# A helical minibinder against an N-acetyltransferase domain

An arginine stands out from the largely acidic binding site on this N-acetyltransferase domain-containing protein from Alphaproteobacteria. In the starting design, an 84-residue minibinder, acidic side chains gather around it and a tyrosine lies alongside. Every structure described here is a model, and every verdict on binding is a prediction drawn from such models, not a measurement.

Target sequence: MQTRLVFSHQPGFPSPETLADFVRQGARGGLTNRDAALFANAMEQGALIAVLDSADQLIAMAGILPLLDDEFELGGALVRADMTGFGLQKYMVQARLAVFEARQIAAWSDLYTGAAHADYGAGSRKALAQAGFVPIAYEAGPRELREECATCTKPVPDGKTCCYQFFQAPQDGLPVSYTPGSISIRNSRDDRVMELDLPPID

Starting binder: MSSENKKIAKELEKKMEVIRKEIDKIRLEKETAKDKIYDLMEEGSTDENNKKIEELREIISKLKAELPPLRKELRSLKKQKDAL

This is the structural model for those sequences.
Amino acid sequence: MQTRLVFSHQPGFPSPETLADFVRQGARGGLTNRDAALFANAMEQGALIAVLDSADQLIAMAGILPLLDDEFELGGALVRADMTGFGLQKYMVQARLAVFEARQIAAWSDLYTGAAHADYGAGSRKALAQAGFVPIAYEAGPRELREECATCTKPVPDGKTCCYQFFQAPQDGLPVSYTPGSISIRNSRDDRVMELDLPPID
Amino acid sequence: MSSENKKIAKELEKKMEVIRKEIDKIRLEKETAKDKIYDLMEEGSTDENNKKIEELREIISKLKAELPPLRKELRSLKKQKDAL
Repeated sequence: MQTRLVFSHQPGFPSPETLADFVRQGARGGLTNRDAALFANAMEQGALIAVLDSADQLIAMAGILPLLDDEFELGGALVRADMTGFGLQKYMVQARLAVFEARQIAAWSDLYTGAAHADYGAGSRKALAQAGFVPIAYEAGPRELREECATCTKPVPDGKTCCYQFFQAPQDGLPVSYTPGSISIRNSRDDRVMELDLPPID
Repeated sequence: MSSENKKIAKELEKKMEVIRKEIDKIRLEKETAKDKIYDLMEEGSTDENNKKIEELREIISKLKAELPPLRKELRSLKKQKDAL
């Protein structure tokens, strides 16, 4: 199956309305209150990425979402339910780090994210640590992320304030490992193979 | 790695840790000021609240200006350590 990653600053990126429709159709729990206006603002002030099939249909999306005062969230990640098991989140993390650095957003800005404390979040926490993200205290997280925790219904582990561990990009530089090119990915749950094109950023 | 390079790396890491702690302190102060802005905005748009918000934005601006030189020094120390 032939697919490609696209950046929101490049031609052919889906409209904010298309992204909003994708979220409404696919999201359960995490993205349901995000709309076309949020995505339009992220395209202008931050960055979005998408993964498209050969018919230009959305398979996945993720963002660098603007917060107040030159802060950004590595967030807005969604993989279409039938397209899980290819590890697309890993490639989307690296693509977002690459565009954040290449467009010099990182020079003046803090980049935050979160991953669940529970066992089901262990893979995400490991991937963030391997990318050089640093765990931070709940109180050091931006207000916007802390407010998401206040409305979250997921279990909060003993001794924690939030269902999510907050992370920040390292202050000593982003460990970007994005390499343009075509890669072949086996699904971890079935026999499907994806050919993913990773374009140059510019 | 030579015994000399291991010693230099430890000294660089100690300097980097001091800078990381200073960055973390500034960031926490900035987030605290932002929380106060959010709280004032929830109280309503009065002349008094708007003046307090402006004072807090000036504090945030000063705190933000402290970060780039610290980040540059931290990156320089990391580059030196990685070259060992």

Each step changes the template, meaning the best design so far, and only a predicted improvement is carried forward.

## The contact face of the two helices

Step 1 changes the binder by I23H/R27L, a large predicted regression from the template. On helix 1, I23 rests against the target's Q171, while R27 lies along the target's Q168 and hydrogen-bonds to it. Leucine cannot supply that bond, but the variant has no reliable pose from which to read new contacts.

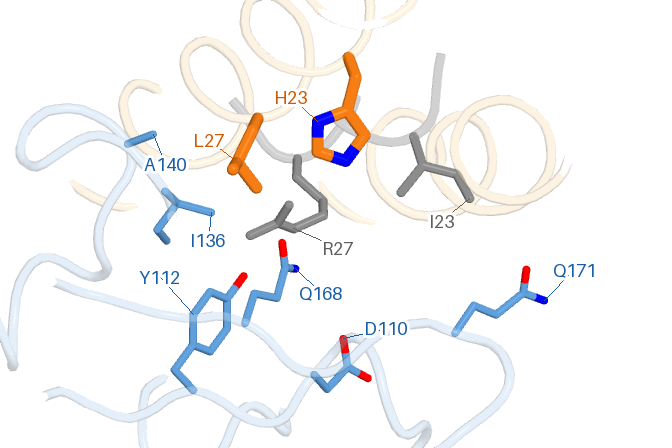
Binder changes I23H/R27L near target Q168 and Q171, with old side chains gray, new ones orange and target residues blue. Here and below, any dashes link polar atoms that lie close in one sampled model; only those that persist from model to model count as bonds in the text.

In step 2, K34R/I60V/L74M is predicted to weaken the interaction greatly. Binder K34 forms a salt bridge with target E71 and a hydrogen bond to the backbone of target L68. On helix 2, I60 meets target D69, and L74 meets target Q171 and D172. Arginine keeps the charge but may fit the lysine's niche poorly, although the variant's placement is too uncertain to tell.

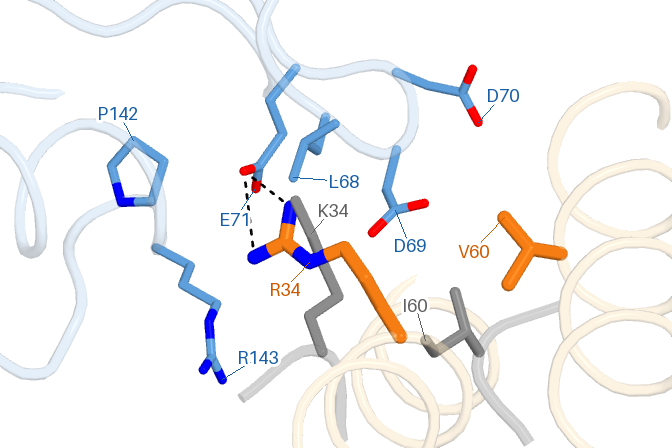
Binder changes K34R/I60V near target L68, D69 and E71.

Step 3, Y38R/E54S, seems to hurt modelled binding badly. Binder Y38 lies against target L68, R143 and E144, hydrogen-bonding to the last, whereas binder E54 has no steady partner. No dependable pose emerges, but trading the ring for a positive charge beside R143, the site's prominent arginine, is the likelier cause.

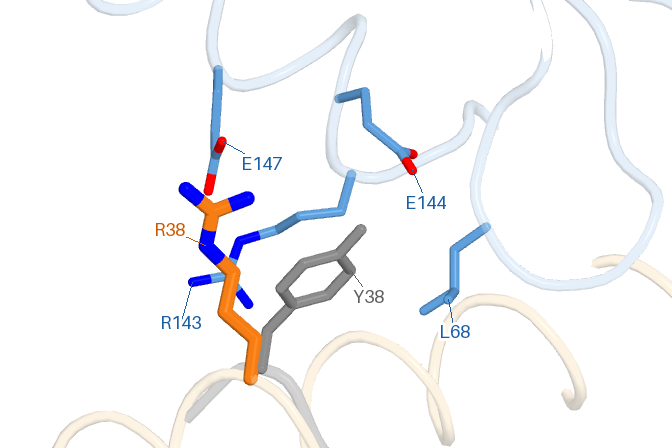
Binder change Y38R, laid onto the template's pose, near target L68, R143 and E144.

Step 4, L28M/D35E/R71F, is a predicted regression. Binder D35 pairs with target R143 and R146, and binder R71 pairs with target D110 while hydrogen-bonding to target Q171. The binder's L28 makes no lasting contact. Phenylalanine forfeits polar bonds and glutamate moves a charge outward, so either may contribute, though the new arrangement is unresolved.

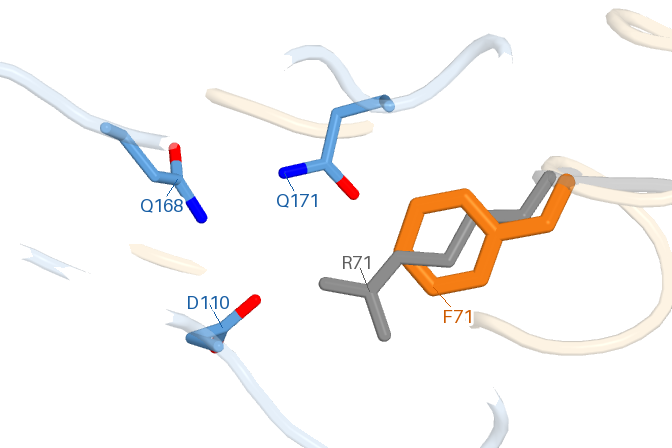
Binder change R71F, laid onto the template's pose, near target D110 and Q171.

In step 5, R27Y/I60V/R71K sharply weakens the computed interaction. It replaces the arginines that reach target Q168, D110 and Q171, and shortens the side chain against target D69. Tyrosine and lysine may not reproduce arginine's hydrogen-bond geometry, but there is no trustworthy pose to check.

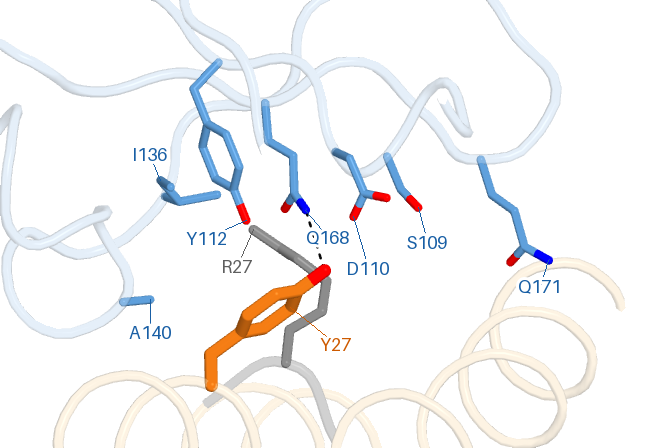
Binder change R27Y near target I136, A140 and Q168.

## The charged middle of helix 1 and its flanks

Step 6, E31T/K34Y, appears to hurt predicted binding. Binder E31 sits close to target E71, so removing its negative charge might relieve repulsion. However, binder K34's salt bridge to that same glutamate goes too, which may outweigh any relief. The variant cannot be placed with confidence.

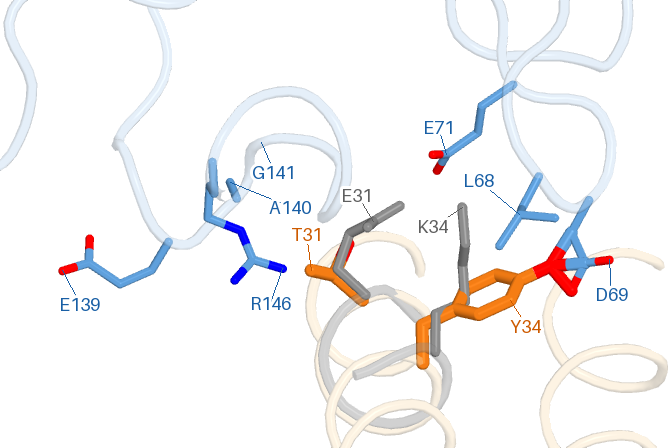
Binder changes E31T/K34Y near target L68, E71 and R146.

Step 7, R27Y/K30V/E31A, falls behind the template in predicted binding. The like charge is again removed together with a lysine, this time binder K30, which bridges target E71 and D110. Losing those bridges, or the arginine's bond to target Q168, could explain the decline, but the new contacts are unknown.

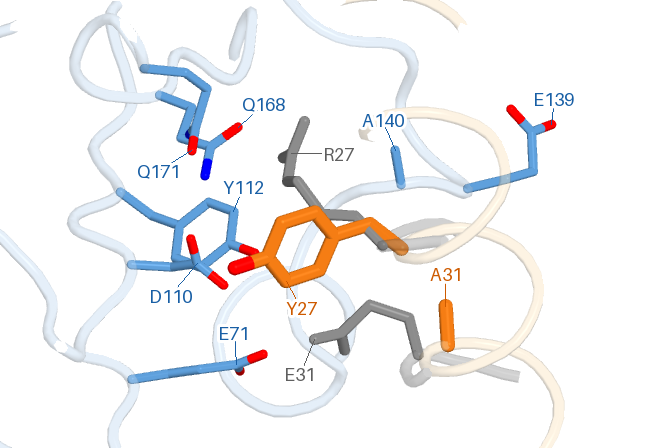
Binder changes R27Y/E31A, laid onto the template's pose, near target E71, D110 and Q168.

In step 8, I23M/L74K/K78A is expected to weaken the interaction severely. The original side chains together cover the target's loop at Q171 and D172. A new lysine might suit the aspartate, yet no settled pose results, perhaps because the packing around this loop is disturbed.

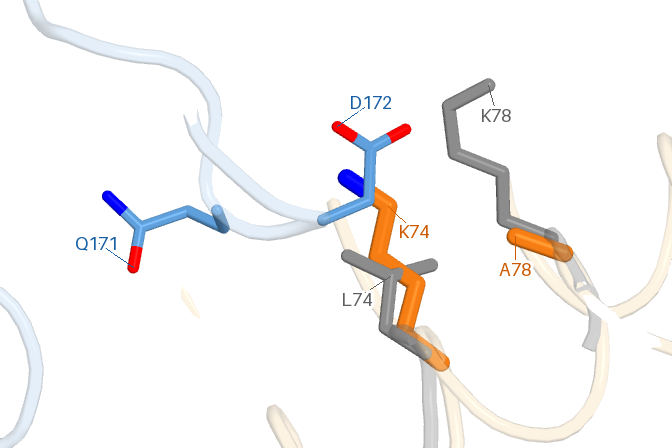
Binder changes L74K/K78A, laid onto the template's pose, near target Q171 and D172.

Step 9, E31Q/D35L/Y38W, seems very harmful to modelled binding. Leucine cannot keep the aspartate's salt bridges to target R143 and R146, and tryptophan adds bulk while dropping the hydroxyl near target E144. With the pose uncertain, the loss cannot be assigned to one change.

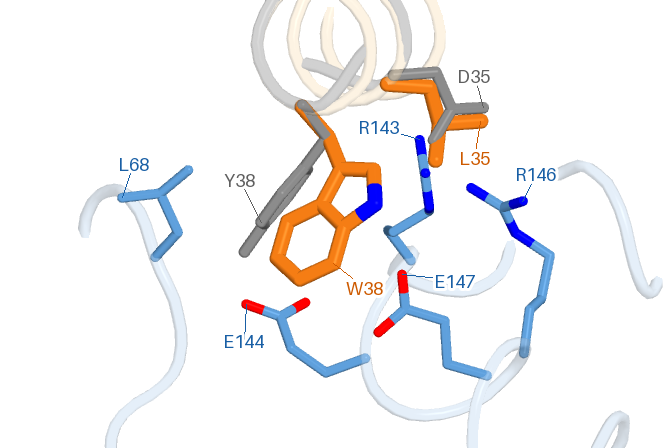
Binder changes D35L/Y38W, laid onto the template's pose, near target R143, E144 and R146.

Step 10, E31D/D35N/K78Q, is a steep predicted regression. The binder keeps an acid near target E71, but loses a negative charge facing target R143 and R146 and a lysine beside target D172. Asparagine preserves aspartate's shape, which suggests that charge matters at position 35, although the accompanying changes and an unreliable pose leave this open.

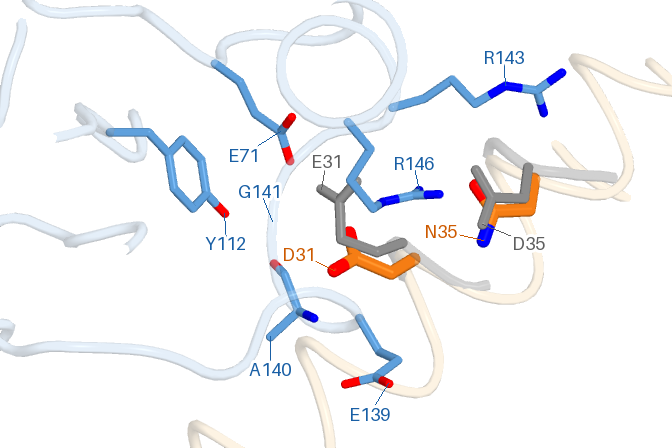
Binder changes E31D/D35N, laid onto the template's pose, near target E71, R143 and R146.

## The strand and loop around target Q168

In step 11, I23H/R27L/R71Q greatly strengthens the predicted interaction and becomes the template. Binder H23 gives up the isoleucine's contact with target Q171 and takes over the hydrogen bond to target Q168. Binder L27 settles against target I136 and A140, a nonpolar patch well suited to leucine. Binder Q71 loses the salt bridge to target D110, instead resting on target P170 and hydrogen-bonding to the backbone of Q171.

The pose shifts as well. Binder D24 now meets target A137 and A140, bonding to the former's backbone. In exchange, binder K30 loses target D110, binder K34 its bond to the target's L68 backbone, and binder D35 its bridge to target R146. Since I23H/R27L alone fares badly in step 1, R71Q makes the difference in this background. The shorter, neutral glutamine may free the binder to move, but its effect without the other two changes is untested.

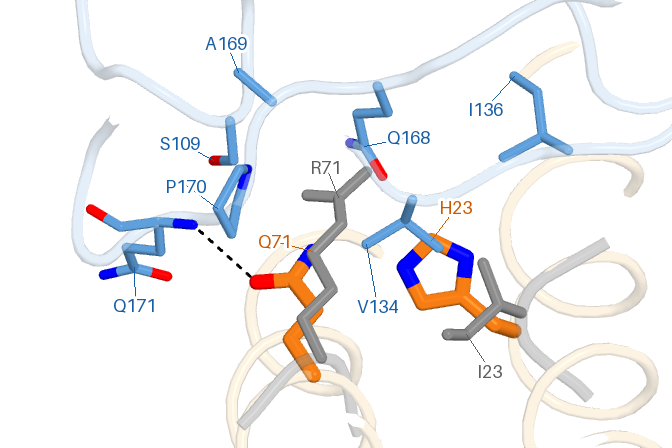
Binder changes I23H/R71Q near target Q168, P170 and Q171, with the old binder laid onto the new pose.

## The arginine patch and helix 2

Step 12, E31M/K78R, seems to hurt computed binding. In the shifted template, binder E31 remains near target E71 but also pairs with target R146 and bonds to the backbone of target R143. Methionine keeps the packing against target G141 and P142 and adds Y112 and A140, yet loses those polar links. Binder R78 only grazes target A129, where the lysine had no steady partner.

Among other adjustments, binder D35 switches from target R143 to R146, and binder K30 and K34 gain hydrogen bonds. The added contacts apparently do not repay what is lost.

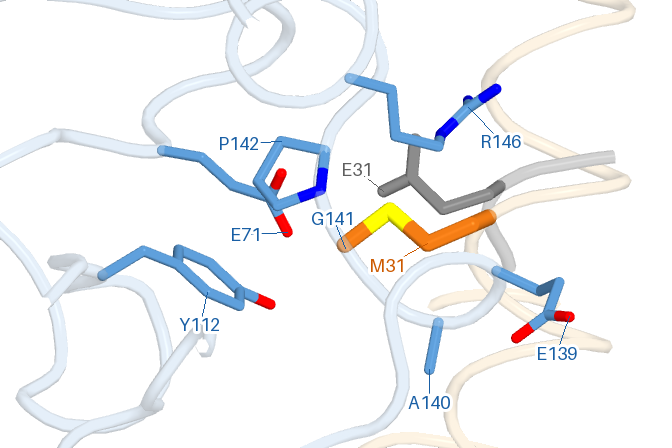
Binder change E31M near target Y112, G141, P142 and R146.

Step 13, D35L/Y38H/R57A, is a major predicted regression. It removes the salt bridges from binder D35 to target R143 and from binder R57 to target D69, and shrinks the ring lying against target L68 and E144. Any of these could matter, and no clear pose separates them.

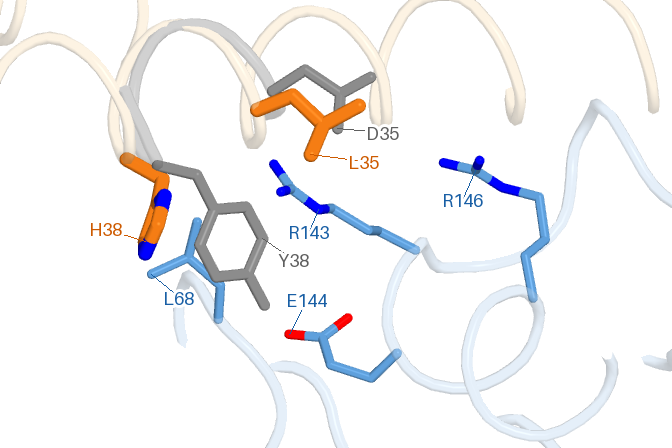
Binder changes D35L/Y38H, laid onto the template's pose, near target L68, R143 and E144.

In step 14, I60V/E66K strengthens the modelled interaction and is carried forward. Neither helix 2 position touches the target steadily before or after, so contacts do not explain the gain. Added positive charge may suit the acidic site, but neither change is tested alone.

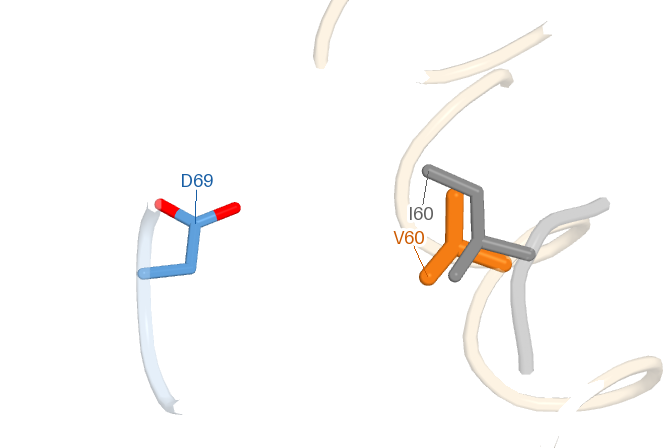
Binder change I60V near target D69.

Step 15, E31S/R57E, appears to damage predicted binding heavily. Serine cannot keep the salt bridge to target R146, and glutamate puts a like charge where the arginine paired with target D69. Both are plausible causes, though the variant's position on the target is undetermined.

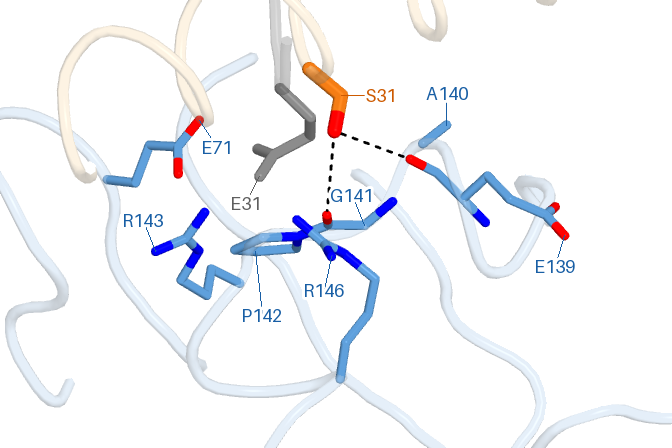
Binder change E31S near target P142, R143 and R146.

## The interface as a whole

The best design comes from step 14. It carries I23H/R27L/I60V/E66K/R71Q and is predicted to bind far better than the starting design.

Final binder: MSSENKKIAKELEKKMEVIRKEHDKILLEKETAKDKIYDLMEEGSTDENNKKIEELREIVSKLKAKLPPLQKELRSLKKQKDAL

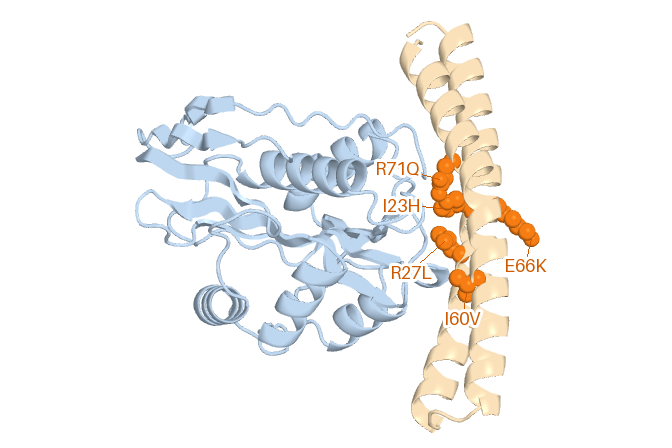
The final complex, with the target pale blue, the binder pale orange and side chains that differ from the start as orange spheres.

At one end of the site, the predictions favor a combination: a hydrogen-bonding histidine at binder position 23 for target Q168, a nonpolar leucine at 27 for target I136 and A140, and a neutral glutamine at 71 for the backbone of target Q171. Binder D24 supports them by bonding to the target's backbone.

Elsewhere they favor matched charges. Acids at binder positions 31 and 35 face target R146 and R143, with a tyrosine at 38 spanning target L68, R143 and E144. The binder's basic K30, K34, R57 and K64 meet the target's acidic run from D69 to E71, and binder R75 pairs with target D172.

Because every step combines changes, cautions about single positions remain inferences. Within that limit, the predictions argue against neutralizing the binder's acids at 31 and 35, replacing its tyrosine at 38, removing or reversing the positive charges facing the acidic run, and introducing I23H/R27L while arginine remains at 71.